Student: The target is the zinc-ribbon domain-containing protein from Lacipirellula limnantheis.

Target sequence: MAAEYYERDGIKYEIHVQTKSGQFAARWTCPVCQTTGGPSRWFHFEKEAIDRNKVSAFIEHHNVFHKAARSAAG

Starting nanobody, numbered sequentially along the chain: EVQLVESGGGLVQAGGFLRLSCELRGSTIDGYLVAWFRQAPGKEREFVAGMGFMTFYREFVKGRFTISRDNAKSTVYLQMSSLKPEDTAIYFCARSKNRNGLVNSLSDFYWGRGTQVTVSS

Folding the sequences together gives this model.
């Protein structure tokens, strides 16, 4: 099963989508620190599952733990 | 004044269990990112588990530790199982200063003083 990748500040987060009975959930993995989130709840549309995981990975994890590691302009 | 008070640490043998608690006083945890970090002697503080919109865990603790919260009690928990000597550290509870996890550094958290967890072989 191939992972879909979504980039934030040069870091490619893996988002894995799973399906059950026509519904979608997803989980994410940070390639830097190996933090994993999810799985999310089940959504009717795949995009909802992906977007929910992007919020978790980018806003709640990346901005907290990795944003400062990239800054050279501090 | 916001204060976080951790408890539940102690000495336990490998394979054992502990439940850490973190009471937040002077404010609430509802709508905030809460997290557990740990720091072993001579090492940098490292992320263990977080809970905001979703739960997320470092790879080394997934399957053994579970973060949870009780918003009504302003309390965060870390249920620890299958403990290993390498889990020995001071465990710190943290809550983001801003709602929705808008944080740029570790200084954007309120921190507890920590509780010692020691796992003997």
């Amino acid at each position: 099963m191939a992972a879909e990748y979504y980039e934030r500040d040069g870091i490619k987060y893996e988002i894995h989508v799973q399906t059950k009975s026509g519904q979608f959930a997803a989980r994410w993995t940070c390639p830097v620190c190996q933090t994993t989130g999810g799985p999310s709840r089940w959504f009717h549309f795949e995009k909802e599952a992906i977007d929910r995981n992007k919020v978790s990975a980018f806003i709640e994890h990346h901005n907290v733990f990795h944003k400062a590691a990239r800054s050279a302009a501090g | 004044e916001v204060q976080l008070v951790e408890s539940g640490g102690g000495l336990v043998q490998a394979g054992g269990f502990l439940r850490l608690s973190c009471e937040l006083r002077g404010s609430t945890i509802d709508g905030y990112l809460v997290a557990w970090f740990r720091q072993a002697p001579g090492k940098e503080r490292e992320f263990v588990a977080g809970m905001g919109f979703m739960t997320f865990y470092r790879e080394f603790v997934k399957g053994r530790f579970t973060i949870s919260r009780d918003n009504a009690k302003s309390t965060v928990y870390l249920q620890m199982s299958s403990l290993k000597p390498e889990d020995t550290a001071i465990y710190f509870c943290a809550r983001s200063k801003n709602r929705n996890g808008l944080v740029n550094s570790l200084s954007d958290f309120y921190w507890g003083r920590g509780t010692q967890v020691t796992v003997s072989s």

Tutor: All structures and binding changes here are computed predictions, unconfirmed by measurement.

Student: What happens with Met54 to Leu and Phe56 to Tyr, both in the binder's CDR2 loop?

Tutor: The design ranks better and becomes the parent. Leu54 keeps methionine's contacts with target Ser40, Asn53 and Ser56, adding Gly37 and Gly38. Tyr56 still lies against target Trp28 and Glu60, trades Thr35 for Gly37 and Ser56, and hydrogen-bonds to Glu60, which phenylalanine's side chain cannot do. Either edit, or both, could explain the gain.

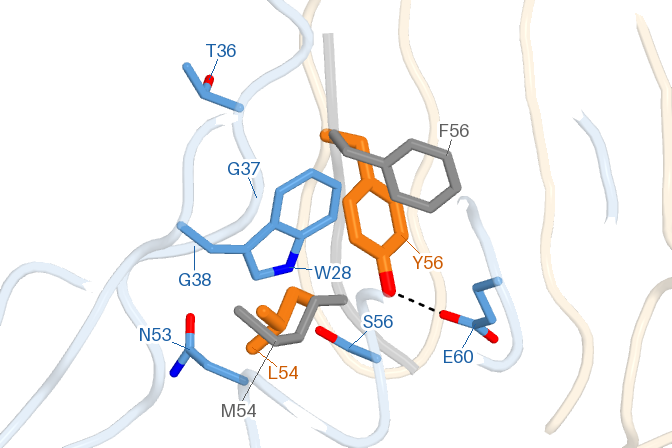
Met54 to Leu and Phe56 to Tyr near target Trp28, Gly38 and Glu60, with old side chains gray, new ones orange and target residues blue. The close-ups each come from a single predicted structure, whose polar contacts are dashed; a bond that most other predictions lack is treated as absent in the text.

Student: And Leu54 to Phe with Tyr56 to Val?

Tutor: That ranks far worse, and no reliable bound structure emerges. Phenylalanine may crowd leucine's space, while valine is short and lacks tyrosine's hydroxyl, but their effects cannot be separated.

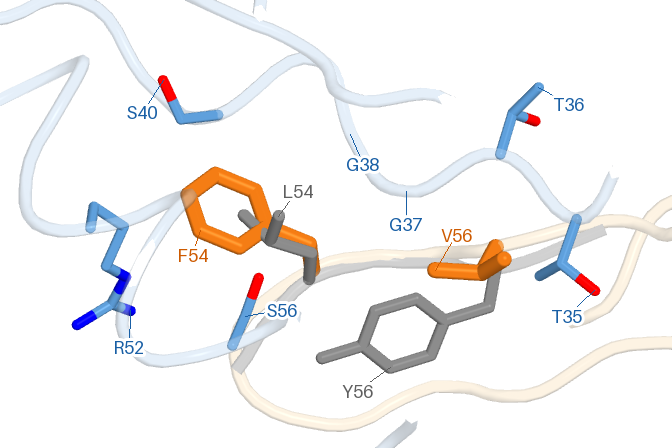
Leu54 to Phe and Tyr56 to Val, overlaid on the parent's pose near target Gly37, Gly38 and Ser56.

Student: What about Thr55 to Gly, between those positions?

Tutor: The calculation strongly disfavors it, leaving the binding position uncertain. Thr55 forms a backbone hydrogen bond with the backbone of target Gly38. Glycine could too, but its flexibility may loosen a stretch that threonine holds extended.

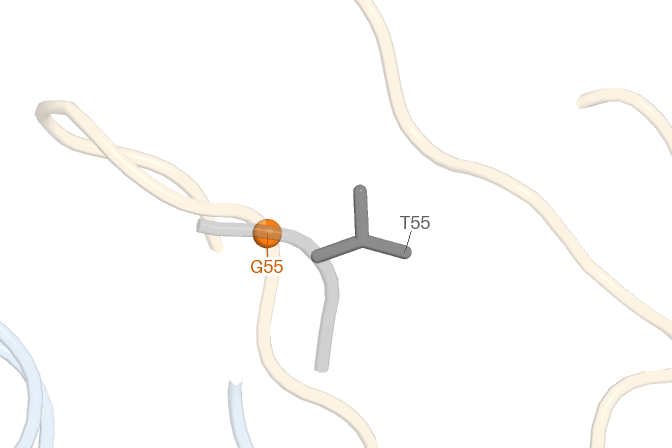
Thr55 to Gly, with no target residue near enough to draw.

Student: How does Phe53 to Leu fare in CDR2?

Tutor: It ranks higher and is carried forward. Like phenylalanine, Leu53 touches target Ile59 and Glu60 and hydrogen-bonds through its backbone to Arg52 and Glu60. It gives up packing against Arg52 for Val55 and Ser56, suggesting that a smaller, nonaromatic side chain fits this helix more closely.

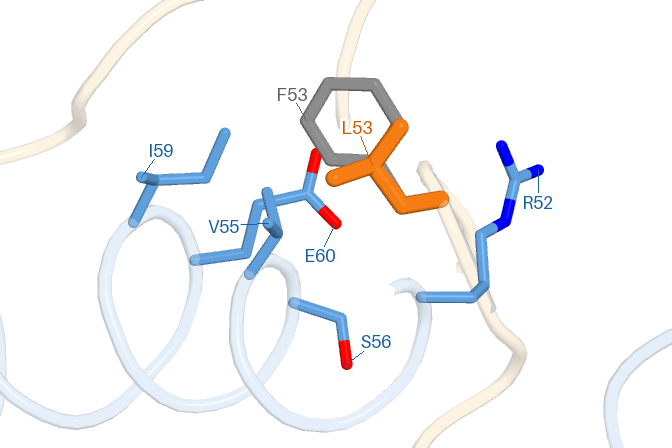
Phe53 to Leu beside target Arg52, Val55, Ser56, Ile59 and Glu60.

Student: Suppose we take Tyr56 to Phe, its starting residue.

Tutor: The design ranks much lower. The ring still meets target Trp28 and Glu60, but loses the Glu60 hydrogen bond and trades Gly37 and Ser56 for Thr35. Binder Leu53 also loses its bond to target Arg52. Only a hydroxyl is removed, so that group probably helps seat the whole loop.

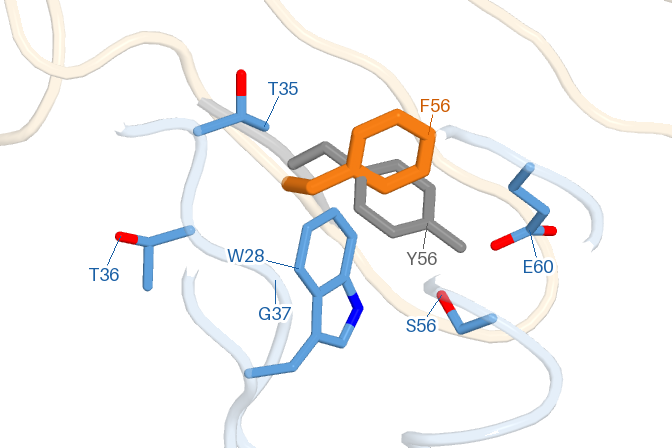
Tyr56 to Phe among target Trp28, Thr35, Gly37 and Glu60.

Student: And Tyr56 to Trp?

Tutor: It ranks far worse. Tryptophan touches target Trp28, Thr35 and Glu60 without hydrogen-bonding to Glu60, and binder Leu53 loses contacts along the helix. The larger ring has a donor, but apparently cannot place it where tyrosine does.

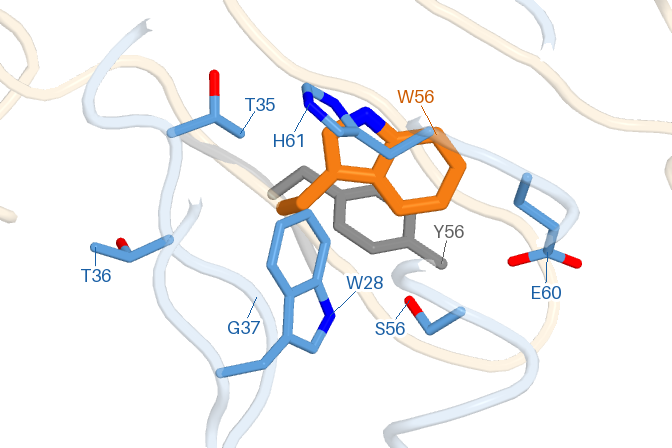
Tyr56 to Trp near target Trp28, Thr35 and Glu60.

Student: What does Arg58 to Phe do, further along CDR2?

Tutor: It is heavily disfavored by the calculation. Arginine hydrogen-bonds to the backbone of target Cys33, whereas phenylalanine only grazes Cys33 and Thr35. This spot seems to need a long polar side chain that can donate a hydrogen bond.

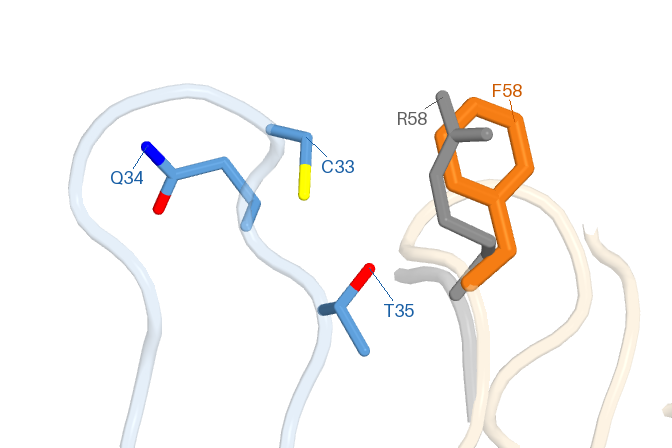
Arg58 to Phe beside target Cys33, Gln34 and Thr35.

Student: How about Leu54 to Ile?

Tutor: That ranks much worse. Isoleucine keeps most of leucine's partners, losing target Asn53 and gaining Trp28 and Arg52, while binder Leu102 loses contact with target Asn63. The contacts hardly explain so large a drop, though branching nearer the backbone may fit poorly here.

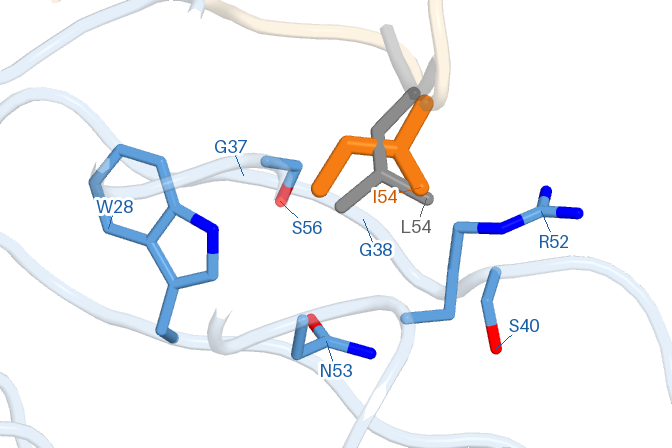
Leu54 to Ile among target Trp28, Gly38, Arg52 and Asn53.

Student: In the binder's CDR3 loop, what comes of Ser105 to Gly?

Tutor: The calculation favors it, so it joins the parent. Serine only brushes target Val64, while Gly105 makes a hydrogen bond between its backbone and that of target Asn63. Glycine can adopt backbone angles awkward for other residues, which may let the loop approach the helix.

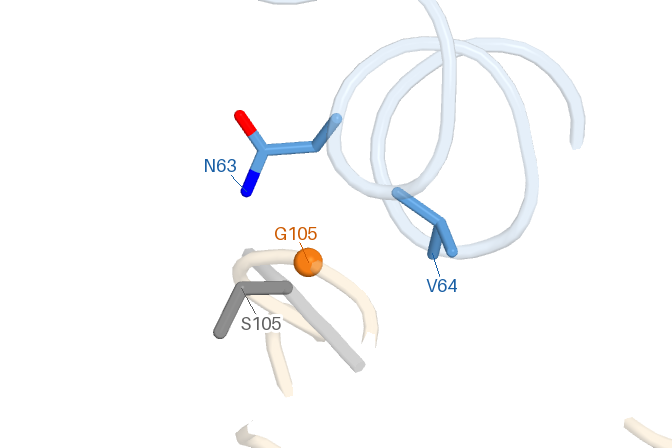
Ser105 to Gly near target Asn63 and Val64.

Student: Back in CDR2, what about Tyr57 to Lys?

Tutor: The ranking is about the same, and the parent keeps tyrosine. Both residues pair with target Thr36 through backbone atoms, so the side chain probably matters little to that bond.

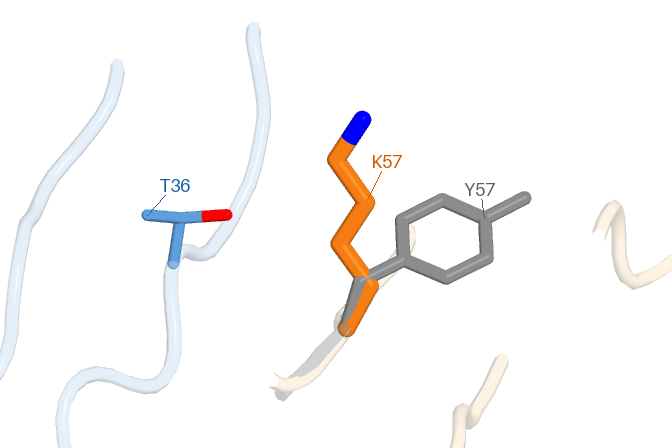
Tyr57 to Lys next to target Thr36.

Student: And Leu54 to Asn together with Gly101 to Asn in CDR3?

Tutor: The pair ranks far lower, with no dependable model of the complex. A polar amide replaces leucine's nonpolar packing surface, and a side chain appears where Gly101 skims target Ile59. Either could be responsible.

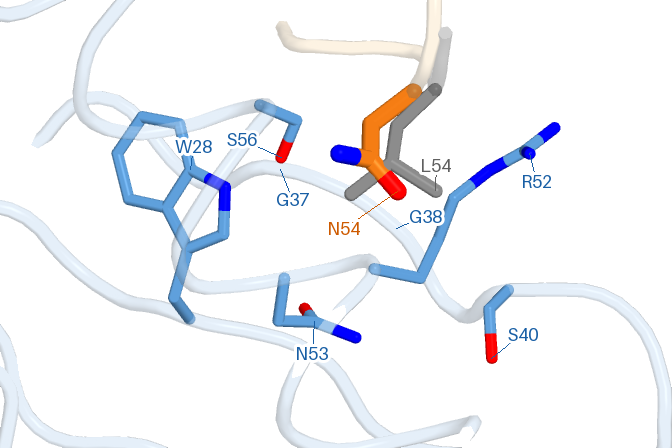
Leu54 to Asn, overlaid on the parent's pose near target Gly37, Gly38, Ser40 and Ser56.

Student: What happens with Tyr56 to Glu?

Tutor: It is strongly disfavored. Glutamate still touches target Trp28, but puts a negative charge near target Glu60, where tyrosine offers a hydrogen bond. Repulsion and the missing ring likely both contribute, and binder Leu53 again loses helix contacts.

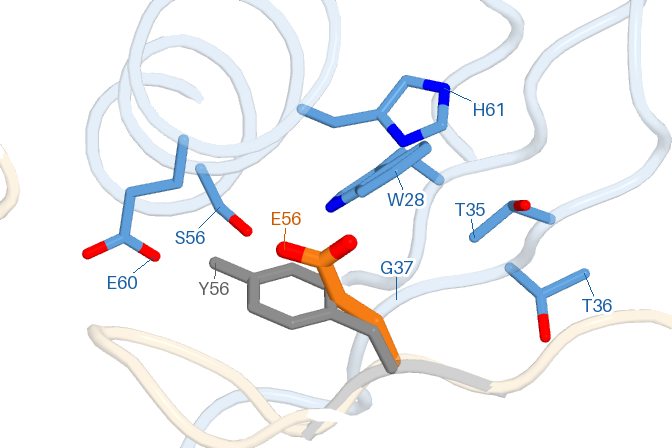
Tyr56 to Glu near target Trp28 and Glu60.

Student: What about Tyr56 to His with Gly105 to Leu?

Tutor: This design ranks far worse. His56 touches target Trp28 and hydrogen-bonds to Ser56 and Glu60, though it misses Gly37. Leu105 loses glycine's backbone bond to target Asn63, and binder Val103 loses its own to target Ile59. A bond to Glu60 is thus no guarantee, but with CDR3 also disturbed, histidine cannot be judged alone.

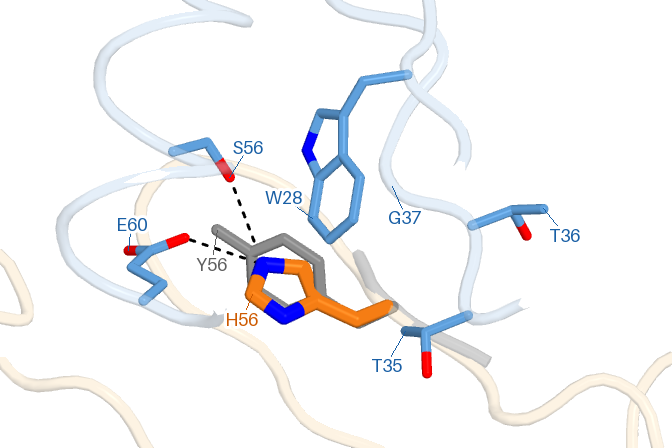
Tyr56 to His among target Trp28, Ser56 and Glu60.

Student: How does Tyr57 to Leu compare?

Tutor: It ranks roughly level with the parent and is not kept. The backbone bond to target Thr36 persists, as with lysine, although binder Glu59 stops packing against target Gln34.

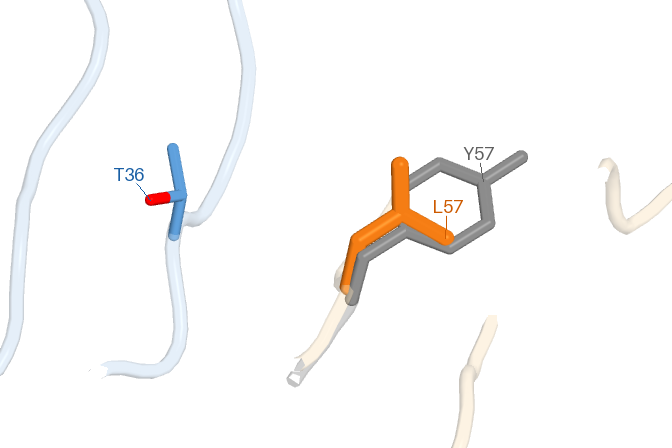
Tyr57 to Leu beside target Thr36.

Student: And Tyr56 to Phe, now that the parent carries Gly105?

Tutor: It again ranks much lower. The hydrogen bond to target Glu60 disappears, and binder Leu53 loses its bond to target Arg52 and its packing against Ser56 and Ile59. The CDR3 edit does not appear to compensate for the missing hydroxyl.

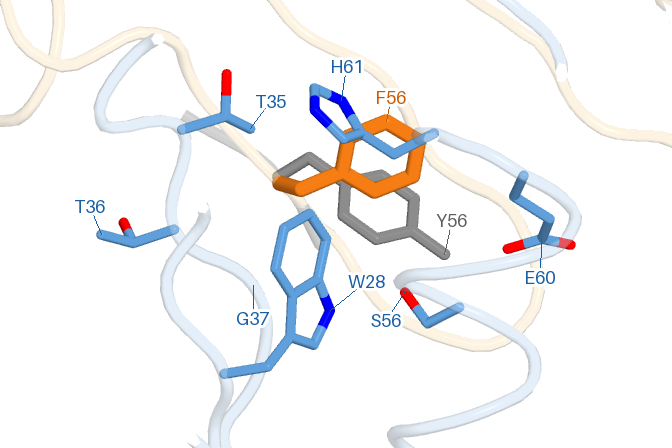
Tyr56 to Phe near target Trp28, Thr35, Ser56 and Glu60.

Student: What of Leu54 to Asn with Tyr57 to Asp?

Tutor: The calculation disfavors it sharply and settles on no credible binding arrangement. Leu54's packing and Tyr57's backbone bond are both at stake. Asn54 is suspect, since both designs containing it fare this way, but it never appears alone, and aspartate may be less tolerable at 57 than lysine or leucine.

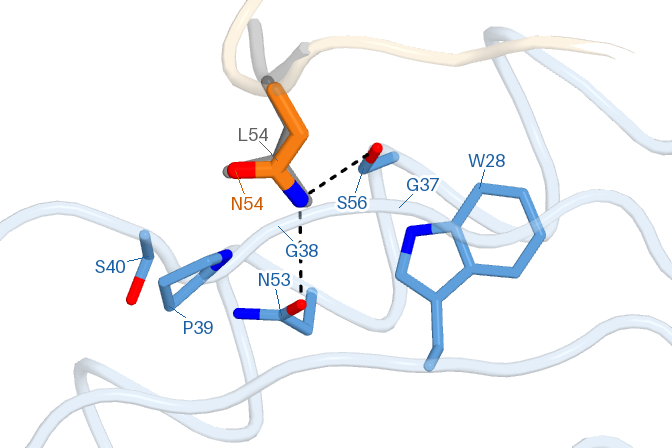
Leu54 to Asn near target Gly37, Gly38, Ser40 and Asn53.

Student: In CDR3, what does Phe109 to Arg do?

Tutor: It ranks far lower. Both side chains make only glancing contact with target Val64, so the contacts do not explain it. Phenylalanine might support the loop's own shape.

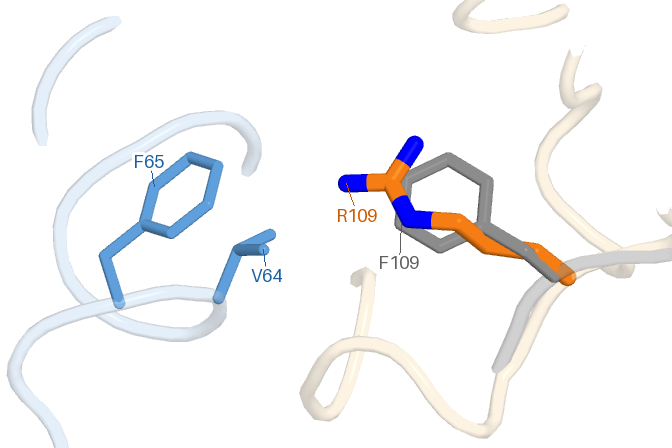
Phe109 to Arg near target Val64 and Phe65.

Student: And Leu106 to Met, in the same loop?

Tutor: The ranking hardly moves, so leucine stays. Leu106 lightly touches target Val64 and Phe65, while methionine rests more fully against Phe65. Either nonpolar side chain seems acceptable, and the added contact brings no clear predicted gain.

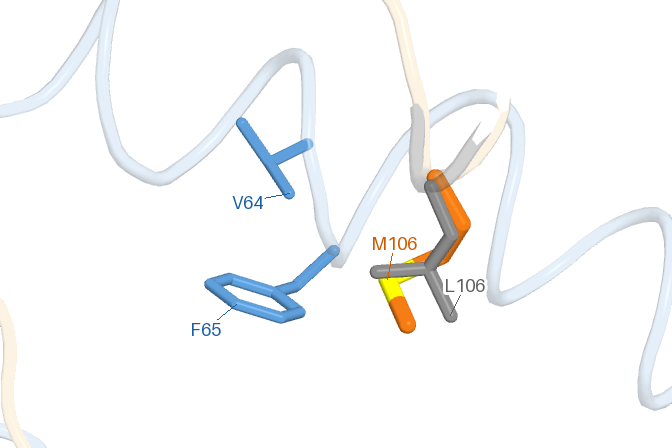
Leu106 to Met beside target Val64 and Phe65.

Student: What about Gly52 to Leu with Leu53 to Ile in CDR2?

Tutor: That ranks much worse, and the binder cannot be placed reliably. Gly52 sits just within reach of target Glu60, so leucine may crowd it, while isoleucine could upset Leu53's fit along the helix. Neither edit is isolated.

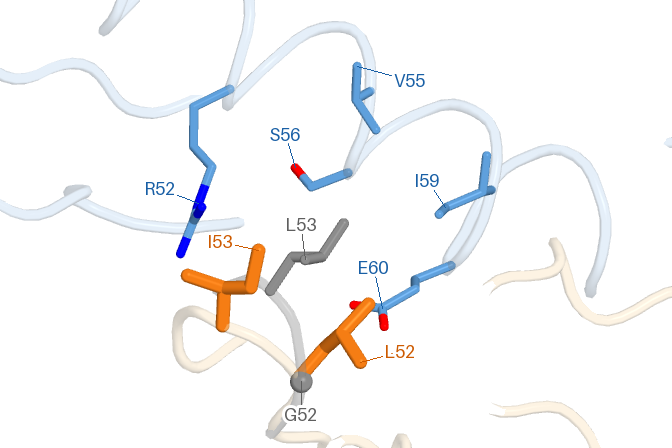
Gly52 to Leu and Leu53 to Ile, overlaid on the parent's pose near target Arg52, Ile59 and Glu60.

Student: Which design is best overall?

Tutor: The one carrying Phe53 to Leu, Met54 to Leu, Phe56 to Tyr and Ser105 to Gly. It ranks far better than the start, with a confidently predicted interface.

Its sequence is: EVQLVESGGGLVQAGGFLRLSCELRGSTIDGYLVAWFRQAPGKEREFVAGMGLLTYYREFVKGRFTISRDNAKSTVYLQMSSLKPEDTAIYFCARSKNRNGLVNGLSDFYWGRGTQVTVSS

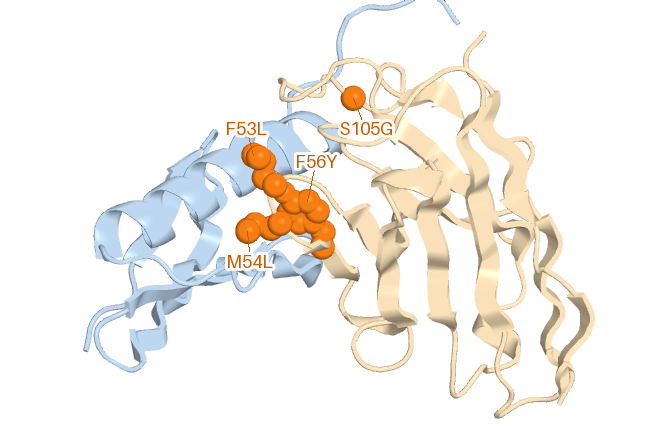
The final complex, with the target pale blue, the binder pale orange and side chains that differ from the start as orange spheres.

Student: So what does this target want from a binder?

Tutor: The predictions favor a CDR2 that bridges the target's strand and helix. Binder Tyr56 supplies a ring against target Trp28 and a hydroxyl for Glu60. Leucines at binder 53 and 54 provide nonpolar packing, though leucine's advantage over methionine at 54 is never isolated. Binder Thr55, Tyr57 and Glu59 pair backbones with target Gly38, Thr36 and Gln34, while binder Arg58 reaches the backbone of target Cys33.

In CDR3, they favor glycine at 105 for backbone bonding to target Asn63. Binder Leu102, Val103 and Asn104 also engage that helix, and framework Phe37 and Phe47 cover target Phe65, though none of these is varied. Binder 57 tolerates lysine or leucine, and 106 methionine.

The predictions argue against phenylalanine, tryptophan or glutamate at binder 56, isoleucine at 54, glycine at 55, phenylalanine at 58 and arginine at 109. Here, precise shape and well-placed hydrogen bonds appear to matter more than added bulk.